# Tuning a nanobody against a bacterial undecaprenyl-diphosphate synthase

The target is bacterial ditrans,polycis-undecaprenyl-diphosphate synthase ((2E,6E)-farnesyl-diphosphate specific).

Target sequence: MSDFLVVPHHIAIVMDGNGRWATRRFLPRLAGHKQGVDSLRRCARACVQRGVSVLTVFAFSSENWNRPADEVSGLMELLAMALAREVPQLKKDGVRLYFVGERTGLSPKVREGLAKAEEATAENTRLVLNVCFNYGGRWDIAQAAASLSARGEAITESSLHGAMGMAHVPDPDLVIRTGGEMRISNFLLWQAAYSEFFFSDRLWPDFDESALDEAIAAFGGRERRFGKTSEQILSAHPHPMPG

Starting nanobody, numbered sequentially along the chain: QVQLVESGGGLVQAGGSLRLSCAASGNISKIDSMGWYRQTPGSQRELVATIRYLLGRFAGNTNYVDSVKGRFTISGDNAKNTVYLQMSSLKPEDTAVYYCNLLLFGSGPGHRKNYWGQGTQVTVSS

This is the structural model for those sequences.
Amino acid sequence: MSDFLVVPHHIAIVMDGNGRWATRRFLPRLAGHKQGVDSLRRCARACVQRGVSVLTVFAFSSENWNRPADEVSGLMELLAMALAREVPQLKKDGVRLYFVGERTGLSPKVREGLAKAEEATAENTRLVLNVCFNYGGRWDIAQAAASLSARGEAITESSLHGAMGMAHVPDPDLVIRTGGEMRISNFLLWQAAYSEFFFSDRLWPDFDESALDEAIAAFGGRERRFGKTSEQILSAHPHPMPG
Amino acid sequence: QVQLVESGGGLVQAGGSLRLSCAASGNISKIDSMGWYRQTPGSQRELVATIRYLLGRFAGNTNYVDSVKGRFTISGDNAKNTVYLQMSSLKPEDTAVYYCNLLLFGSGPGHRKNYWGQGTQVTVSS
Repeated sequence: MSDFLVVPHHIAIVMDGNGRWATRRFLPRLAGHKQGVDSLRRCARACVQRGVSVLTVFAFSSENWNRPADEVSGLMELLAMALAREVPQLKKDGVRLYFVGERTGLSPKVREGLAKAEEATAENTRLVLNVCFNYGGRWDIAQAAASLSARGEAITESSLHGAMGMAHVPDPDLVIRTGGEMRISNFLLWQAAYSEFFFSDRLWPDFDESALDEAIAAFGGRERRFGKTSEQILSAHPHPMPG
Repeated sequence: QVQLVESGGGLVQAGGSLRLSCAASGNISKIDSMGWYRQTPGSQRELVATIRYLLGRFAGNTNYVDSVKGRFTISGDNAKNTVYLQMSSLKPEDTAVYYCNLLLFGSGPGHRKNYWGQGTQVTVSS
């Protein structure tokens, strides 16, 4: 009994703390980002092992977009190359990659690399890994609305949802933020409307399987599987909590 | 209307095998998972096995209660919206009514809908 918990279908994570991890160890910030990519690979494997079907990670925030353009471009290329080196192992683990975000500001080499990674993993079915790259929640809403307007389509909750960058998967059940901050920081503003949130003090490079298990346990999914109606539970708890 | 049709139960000797089948039909969209639960008189319904639905197919992760790992296998046939439970090395402790479960994402934000079959009896004689 104790080992059979209802796990989230879709977990989304704001990966914060790479820089502080490096700084505390007197390492360059790049070392923290490299360690963060390794942590992502381990987390994706842990999700597969636990029966999570979708993992979404916030690889870049809109905050990075405010830096000088040449600095952002170089950092994005470096991180794309680091992720590209993980593709063979992710493919072996059954992970299907999707990149979600604005691509027009990326170099042709980076765009091609992302497309190749998506194509290389397109037949995998064990986990969908969405990597939010050059992404912001406000941007996502704006681009969805603009897309509908350009096509002459009415803008409704349903049509807007279908035009969002993550329309290919159900909304997240659980949103995790590492690094000690307790805010959404322009992540999935639309999609997280009914998500449970879990805030971890661990820096992203230190976020391991036990931290993931803690977040899943906090999700409270046991009641959803033991014959109690999820609809009855949901309808009996009026939403939302004031933010 | 969603319908779940179960078949394959029955009486079997210890050590034997059975294959349960559950076909889902009707207004089926936005599937989270399908699975099998079992119940004995006086007890709560217990999860046996689940299979997740992802990108239009039953090829997501499977999950099993520890007591059936290595003996039971859940699988799906996407063309028929059908899941199977292959049960091998059956024990008297496996005797129960087995229920098919379908879990759908709801039409409203944040909720799910459970659908259950009528149940099929599995009896394992010693």

All structures and effects on binding here are computed estimates that remain untested by experiment.

## Mutant 1: R to K at position 112

Introduced into the binder, R to K at position 112 gives a predicted affinity that is conserved. This CDR3 arginine forms a salt bridge with the target's D173, and lysine keeps it, suggesting that either positive side chain will do. The pose shifts, bringing the binder's D32 near the like-charged D173. The starting design remains the incumbent.

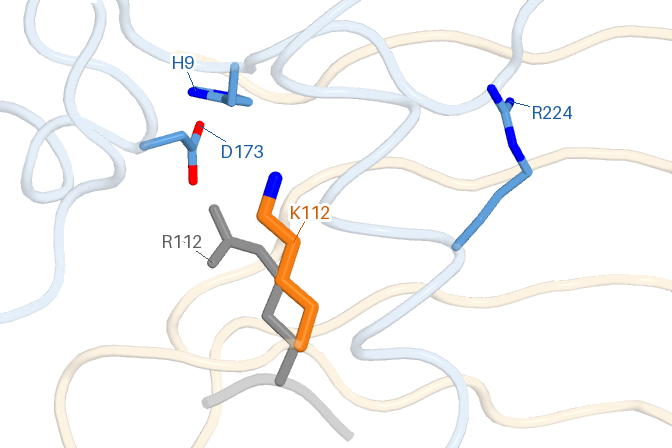
R to K at position 112 near the target's H9, D173 and R224, with the old side chain gray, the new one orange and target residues blue. Each close-up shows one of several predicted models, with close polar atoms joined by dashes; only those that persist from model to model count as bonds in the text.

## Mutant 2: L to F at position 55

The predicted verdict on L to F at position 55 is strongly affinity-reducing. In the incumbent, this CDR2 leucine packs against R96 and V128 on the target's strands. With phenylalanine, the binder has no reliable pose. Both residues are hydrophobic, so the site probably depends on leucine's size and shape. The leucine stays.

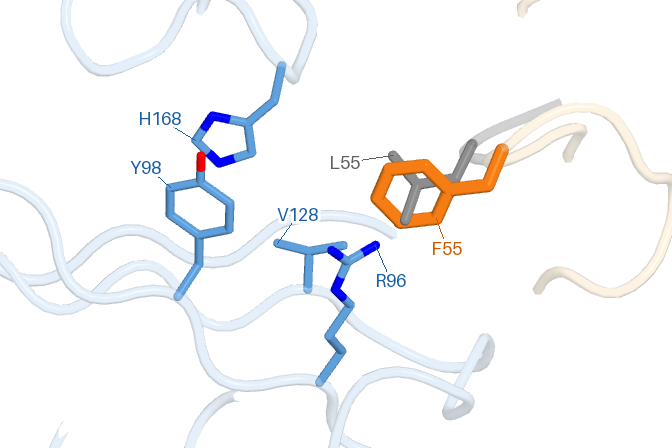
L to F at position 55, with the target's R96, Y98, V128 and H168.

## Mutant 3: Y to E at position 53

Modeling suggests that Y to E at position 53 enhances recognition of the target. This CDR2 residue hydrogen-bonds through its backbone to the target's H9 both before and after the mutation. The pose moves, but no new contact explains the gain. This mutant becomes the incumbent.

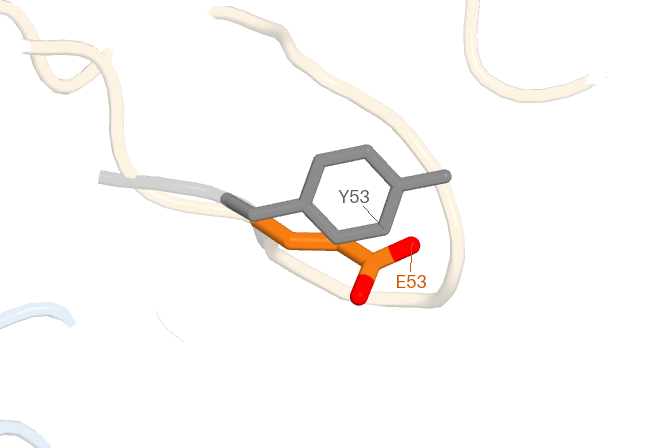
Y to E at position 53, with no target residue close enough to be drawn.

## Mutant 4: D to L at 32, R to D at 52, A to T at 59, G to L at 110

Given these four mutations, the binder is expected to bind far worse. In the incumbent, D32 of CDR1 rests on the target's H9. R52 of CDR2 also packs there, while hydrogen-bonding to the target backbone at V7, P8 and G51. The binder's A59 lies against target T125, and G110 of CDR3 only grazes target Y194 and E223.

The mutant finds no convincing placement and is dropped. Aspartate cannot donate arginine's side-chain hydrogen bonds, which makes position 52 a suspect, but the four effects cannot be separated.

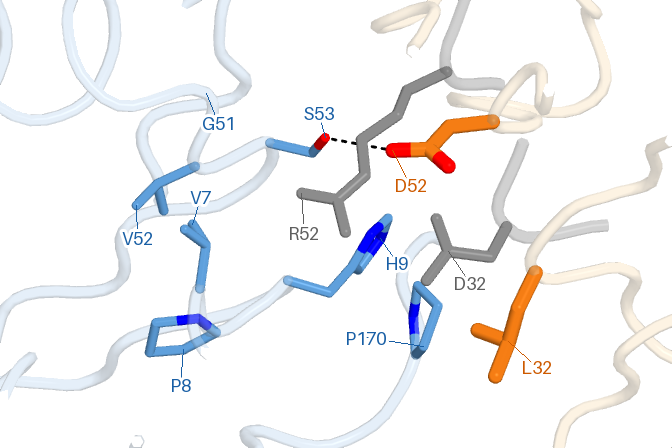
R to D at position 52 and D to L at position 32, with target residues including V7, P8, H9 and G51.

## Mutant 5: F to L at position 105

F to L at position 105 is likely a setback for binding. The CDR3 phenylalanine packs against the target's H9 and P170, whereas leucine reaches only P170. As the pose shifts, the binder's E53 loses its backbone hydrogen bond to H9, and its D32 trades packing on H9 for a hydrogen bond. The aromatic ring may help seat the binder around this histidine. F105 is retained.

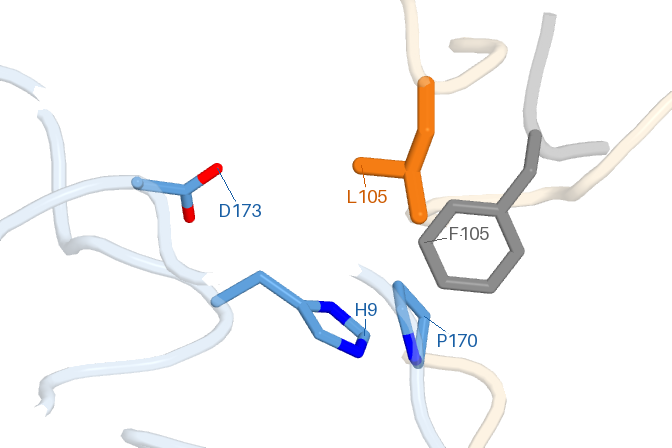
F to L at position 105, with the target's H9, P170 and D173.

## Mutant 6: L to R at position 54

Predicted binding after L to R at position 54 is far worse than the incumbent's. This CDR2 leucine nestles against the target's S53, L127 and V128, and with arginine no dependable complex emerges. A long, charged side chain probably fits poorly against this largely nonpolar patch. The incumbent stands.

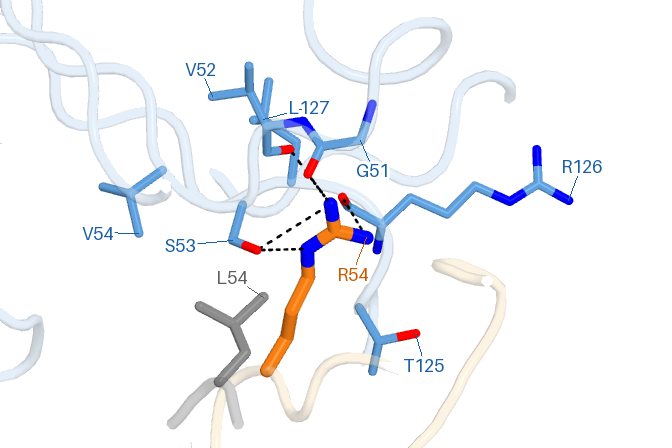
L to R at position 54, with target residues including S53, T125, R126 and L127.

## Mutant 7: D to N at 32, L to I at 54, R to K at 57, N to D at 114

Together, these mutations give a predicted affinity that is severely compromised. In the incumbent, D32 packs on the target's H9, and L54 on its S53, L127 and V128. R57 in CDR2 has no lasting contact, while N114 in CDR3 hydrogen-bonds to the backbone of target S2.

Each swap looks mild on paper, yet the mutant has no credible pose, and the old contacts do not reveal which is responsible. None is carried forward.

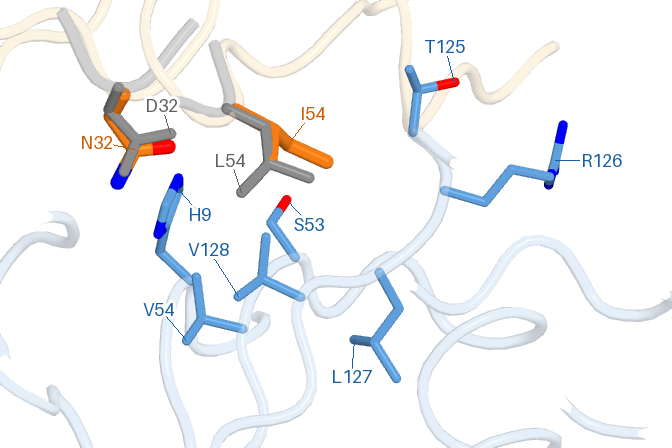
L to I at position 54 and D to N at position 32, with target residues including H9, S53, L127 and V128.

## Mutant 8: R to L at 52, L to T at 54, F to Y at 105, G to Y at 108

The computed verdict on this set is strongly affinity-reducing. Leucine at 52 cannot make arginine's hydrogen bonds to the target backbone, and threonine at 54 puts a hydroxyl where leucine meets target S53, L127 and V128. In CDR3, tyrosines replace F105, which packs on target H9 and P170, and G108, which just brushes target Y194. The binder no longer settles into a trustworthy pose. Any of these could contribute, and the set is discarded.

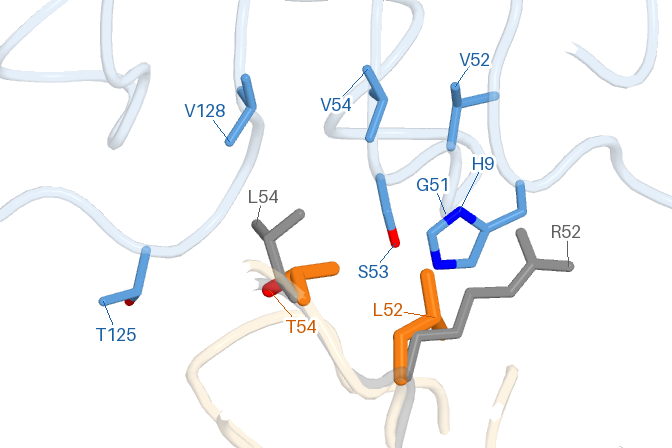
R to L at position 52 and L to T at position 54, laid onto the incumbent's pose, with target residues including H9, G51, S53 and V128.

## Mutant 9: G to R at position 110

Modeling suggests that G to R at position 110 enhances recognition of the target. The glycine only skims the target's Y194 and E223. Arginine packs against target E196, forms a salt bridge with it and hydrogen-bonds to the backbone of F219. These additions plausibly outweigh its closeness to the target's positive R224.

The pose adjusts too: the binder's P109 moves from target Y194 to D173 and F219, and its S107 takes over on Y194. This mutant is the new incumbent.

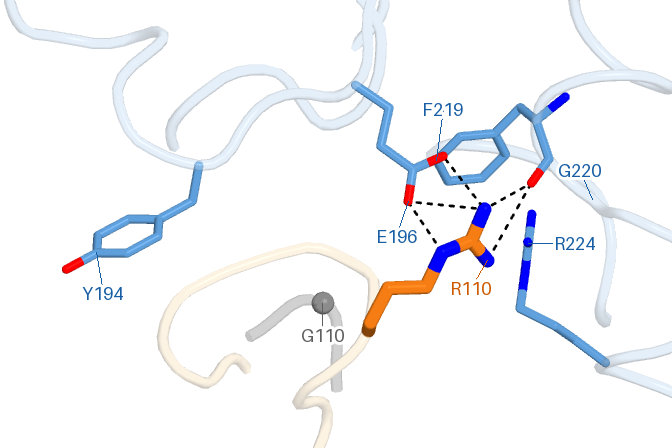
G to R at position 110, with target residues including Y194, E196, F219 and R224.

## Mutant 10: L to I at position 103

If the binder is given L to I at position 103, it will likely bind no differently. Neither side chain keeps a steady hold on the target from this CDR3 position, which fits the neutral result despite some movement in the pose. The incumbent is unchanged.

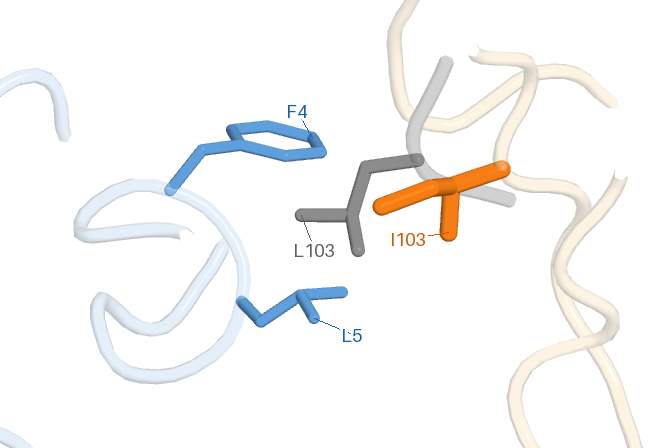
L to I at position 103, with the target's F4 and L5.

## Mutant 11: N to D at position 114

N to D at position 114 is predicted to be a setback. In the current incumbent, the asparagine has no persistent partner. Aspartate packs on the target's F4, forms a salt bridge with R225 and hydrogen-bonds to S230.

However, the pose shifts. The binder's D32 loses its packing on target H9, and its P109 replaces S107 on target Y194. These contacts do not clearly explain the decline, but they show that a new salt bridge is no guarantee of progress. N114 stays.

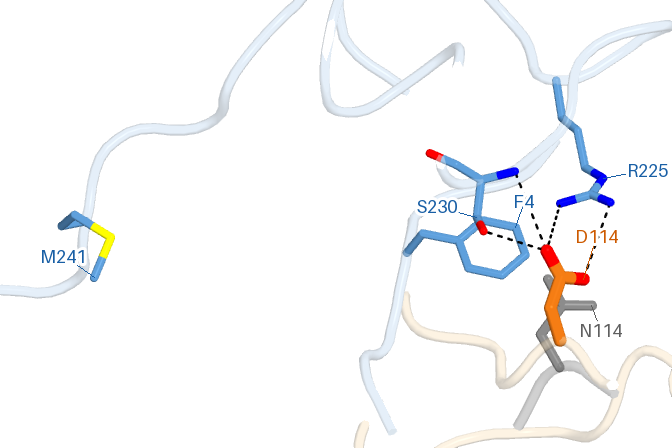
N to D at position 114, with the target's F4, R225, S230 and M241.

## Mutant 12: I to L at 31, L to V at 54, L to I at 103, R to K at 110

Predicted binding after these four mutations is better than the incumbent's. Positions 31, in CDR1, and 103 make no steady target contact before or after. Valine at 54 keeps leucine's packing on target S53 but gives up V128. Lysine at 110 preserves the packing and salt bridge with target E196, packs on F219 instead of bonding to its backbone, and avoids the close approach to R224.

In the shifted pose, the binder's E53 adds a hydrogen bond to target H9 and a backbone hydrogen bond to target S53, while its G60 pairs backbone to backbone with target T125. The binder's D32, F105 and S107 lose their packing on H9, P170 and Y194, respectively. Relieved repulsion and a better-seated CDR2 may both help, but no single mutation can claim the gain. All four pass into the new incumbent.

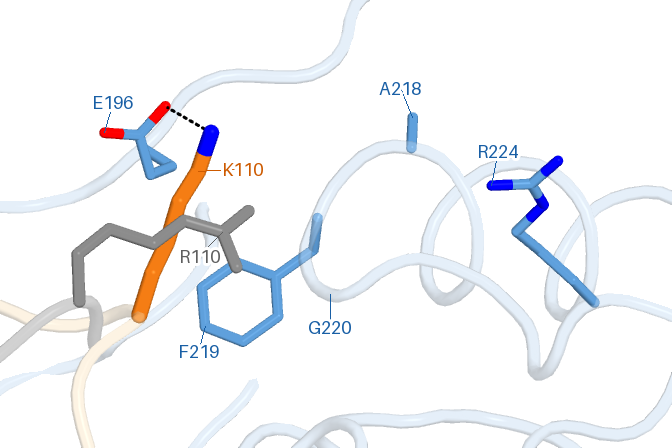
R to K at position 110, with target residues including E196, F219 and R224.

## Mutant 13: R to K at position 52

Introduced into the binder, R to K at position 52 gives a predicted affinity that is badly compromised. Arginine lies against the target's H9 and hydrogen-bonds to the backbone of V7, P8 and G51. Lysine keeps the charge, yet yields no reliable pose. The site probably needs arginine's flat guanidinium group, which can donate hydrogen bonds in several directions. That also fits the earlier mutants carrying aspartate or leucine here. R52 is kept.

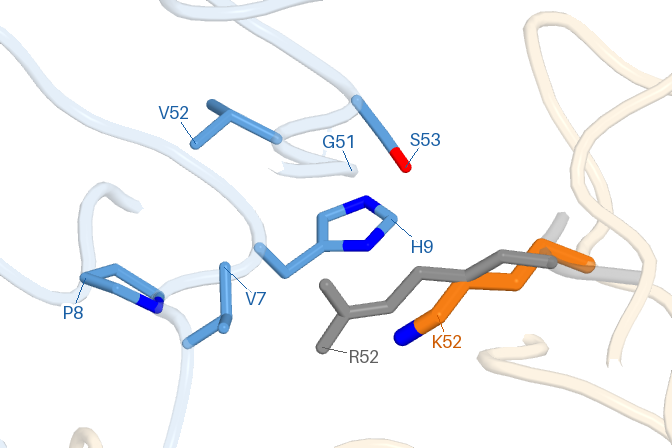
R to K at position 52, with target residues including V7, P8, H9 and G51.

## Mutant 14: Y to N at position 115

The predicted verdict on Y to N at position 115 is affinity-neutral. Neither residue engages the target consistently from this CDR3 position, so the ring appears dispensable, although the pose does move. The incumbent keeps its tyrosine.

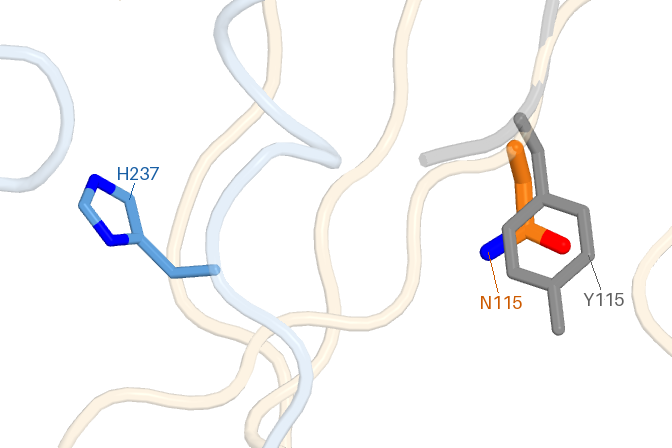
Y to N at position 115, with the target's H237.

## Mutant 15: E to Q at 53, V to F at 54, L to G at 55, N to R at 114

Modeling suggests that this combination greatly hinders recognition of the target. In the incumbent, E53 hydrogen-bonds to the target's H9 and S53, and V54 packs on that same serine. L55 sits among target R96, Y98, V128 and H168, while N114 only grazes target A236 and H237.

The mutant has no convincing pose and is set aside. Adding bulk at 54 while removing the side chain at 55 could spoil the fit of CDR2, though the charge changes at 53 and 114 may also matter.

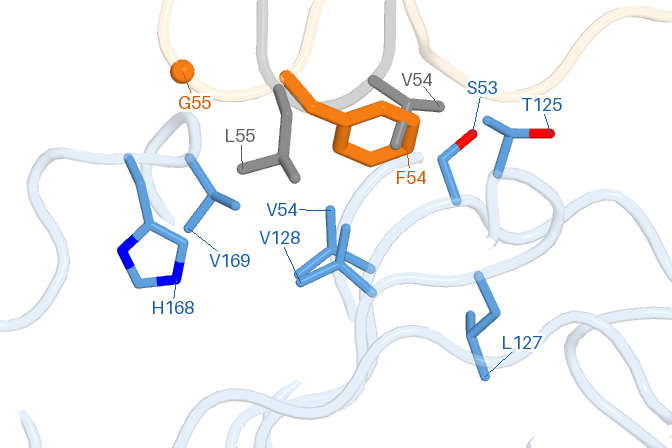
V to F at position 54 and L to G at position 55, with target residues including S53, L127, V128 and H168.

## What the target wants from a binder

The best design is mutant 12, predicted to bind far better than the start and with a confidently modeled interface. It carries I to L at 31, Y to E at 53, L to V at 54, L to I at 103 and G to K at 110.

Final sequence: QVQLVESGGGLVQAGGSLRLSCAASGNISKLDSMGWYRQTPGSQRELVATIREVLGRFAGNTNYVDSVKGRFTISGDNAKNTVYLQMSSLKPEDTAVYYCNLILFGSGPKHRKNYWGQGTQVTVSS

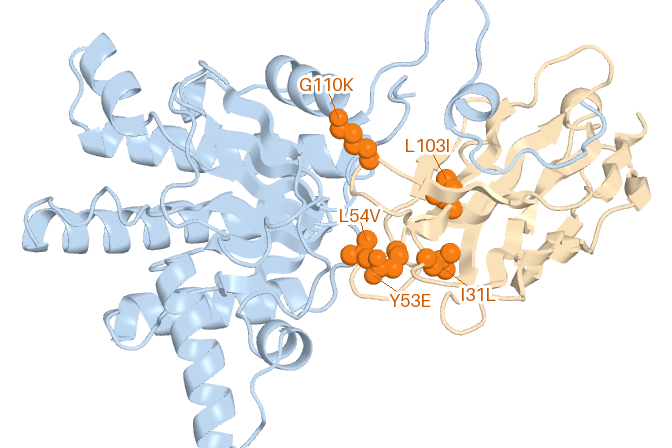
The whole final complex, with the target pale blue, the binder pale orange and the side chains that differ from the start as orange spheres.

The predictions favor a closely fitted CDR2. They call for arginine at 52 to bond with the target backbone at V7, P8 and G51, and prefer glutamate to tyrosine at 53. Position 54 suits leucine or, with its accompanying mutations, valine against target S53. Position 55 suits leucine against target R96, Y98, V128 and H168.

In CDR3, they favor phenylalanine at 105 against target H9 and positive side chains facing the target's acids. Arginine or lysine works at 110 opposite E196, and likewise at 112 opposite D173. Positions 103 and 115 tolerate the swaps tried.

The predictions argue against lysine at 52, arginine at 54, phenylalanine at 55, leucine at 105 and aspartate at 114. Caution matters most at 52, 54 and 55, where a single mutation can cost the binder its modeled pose.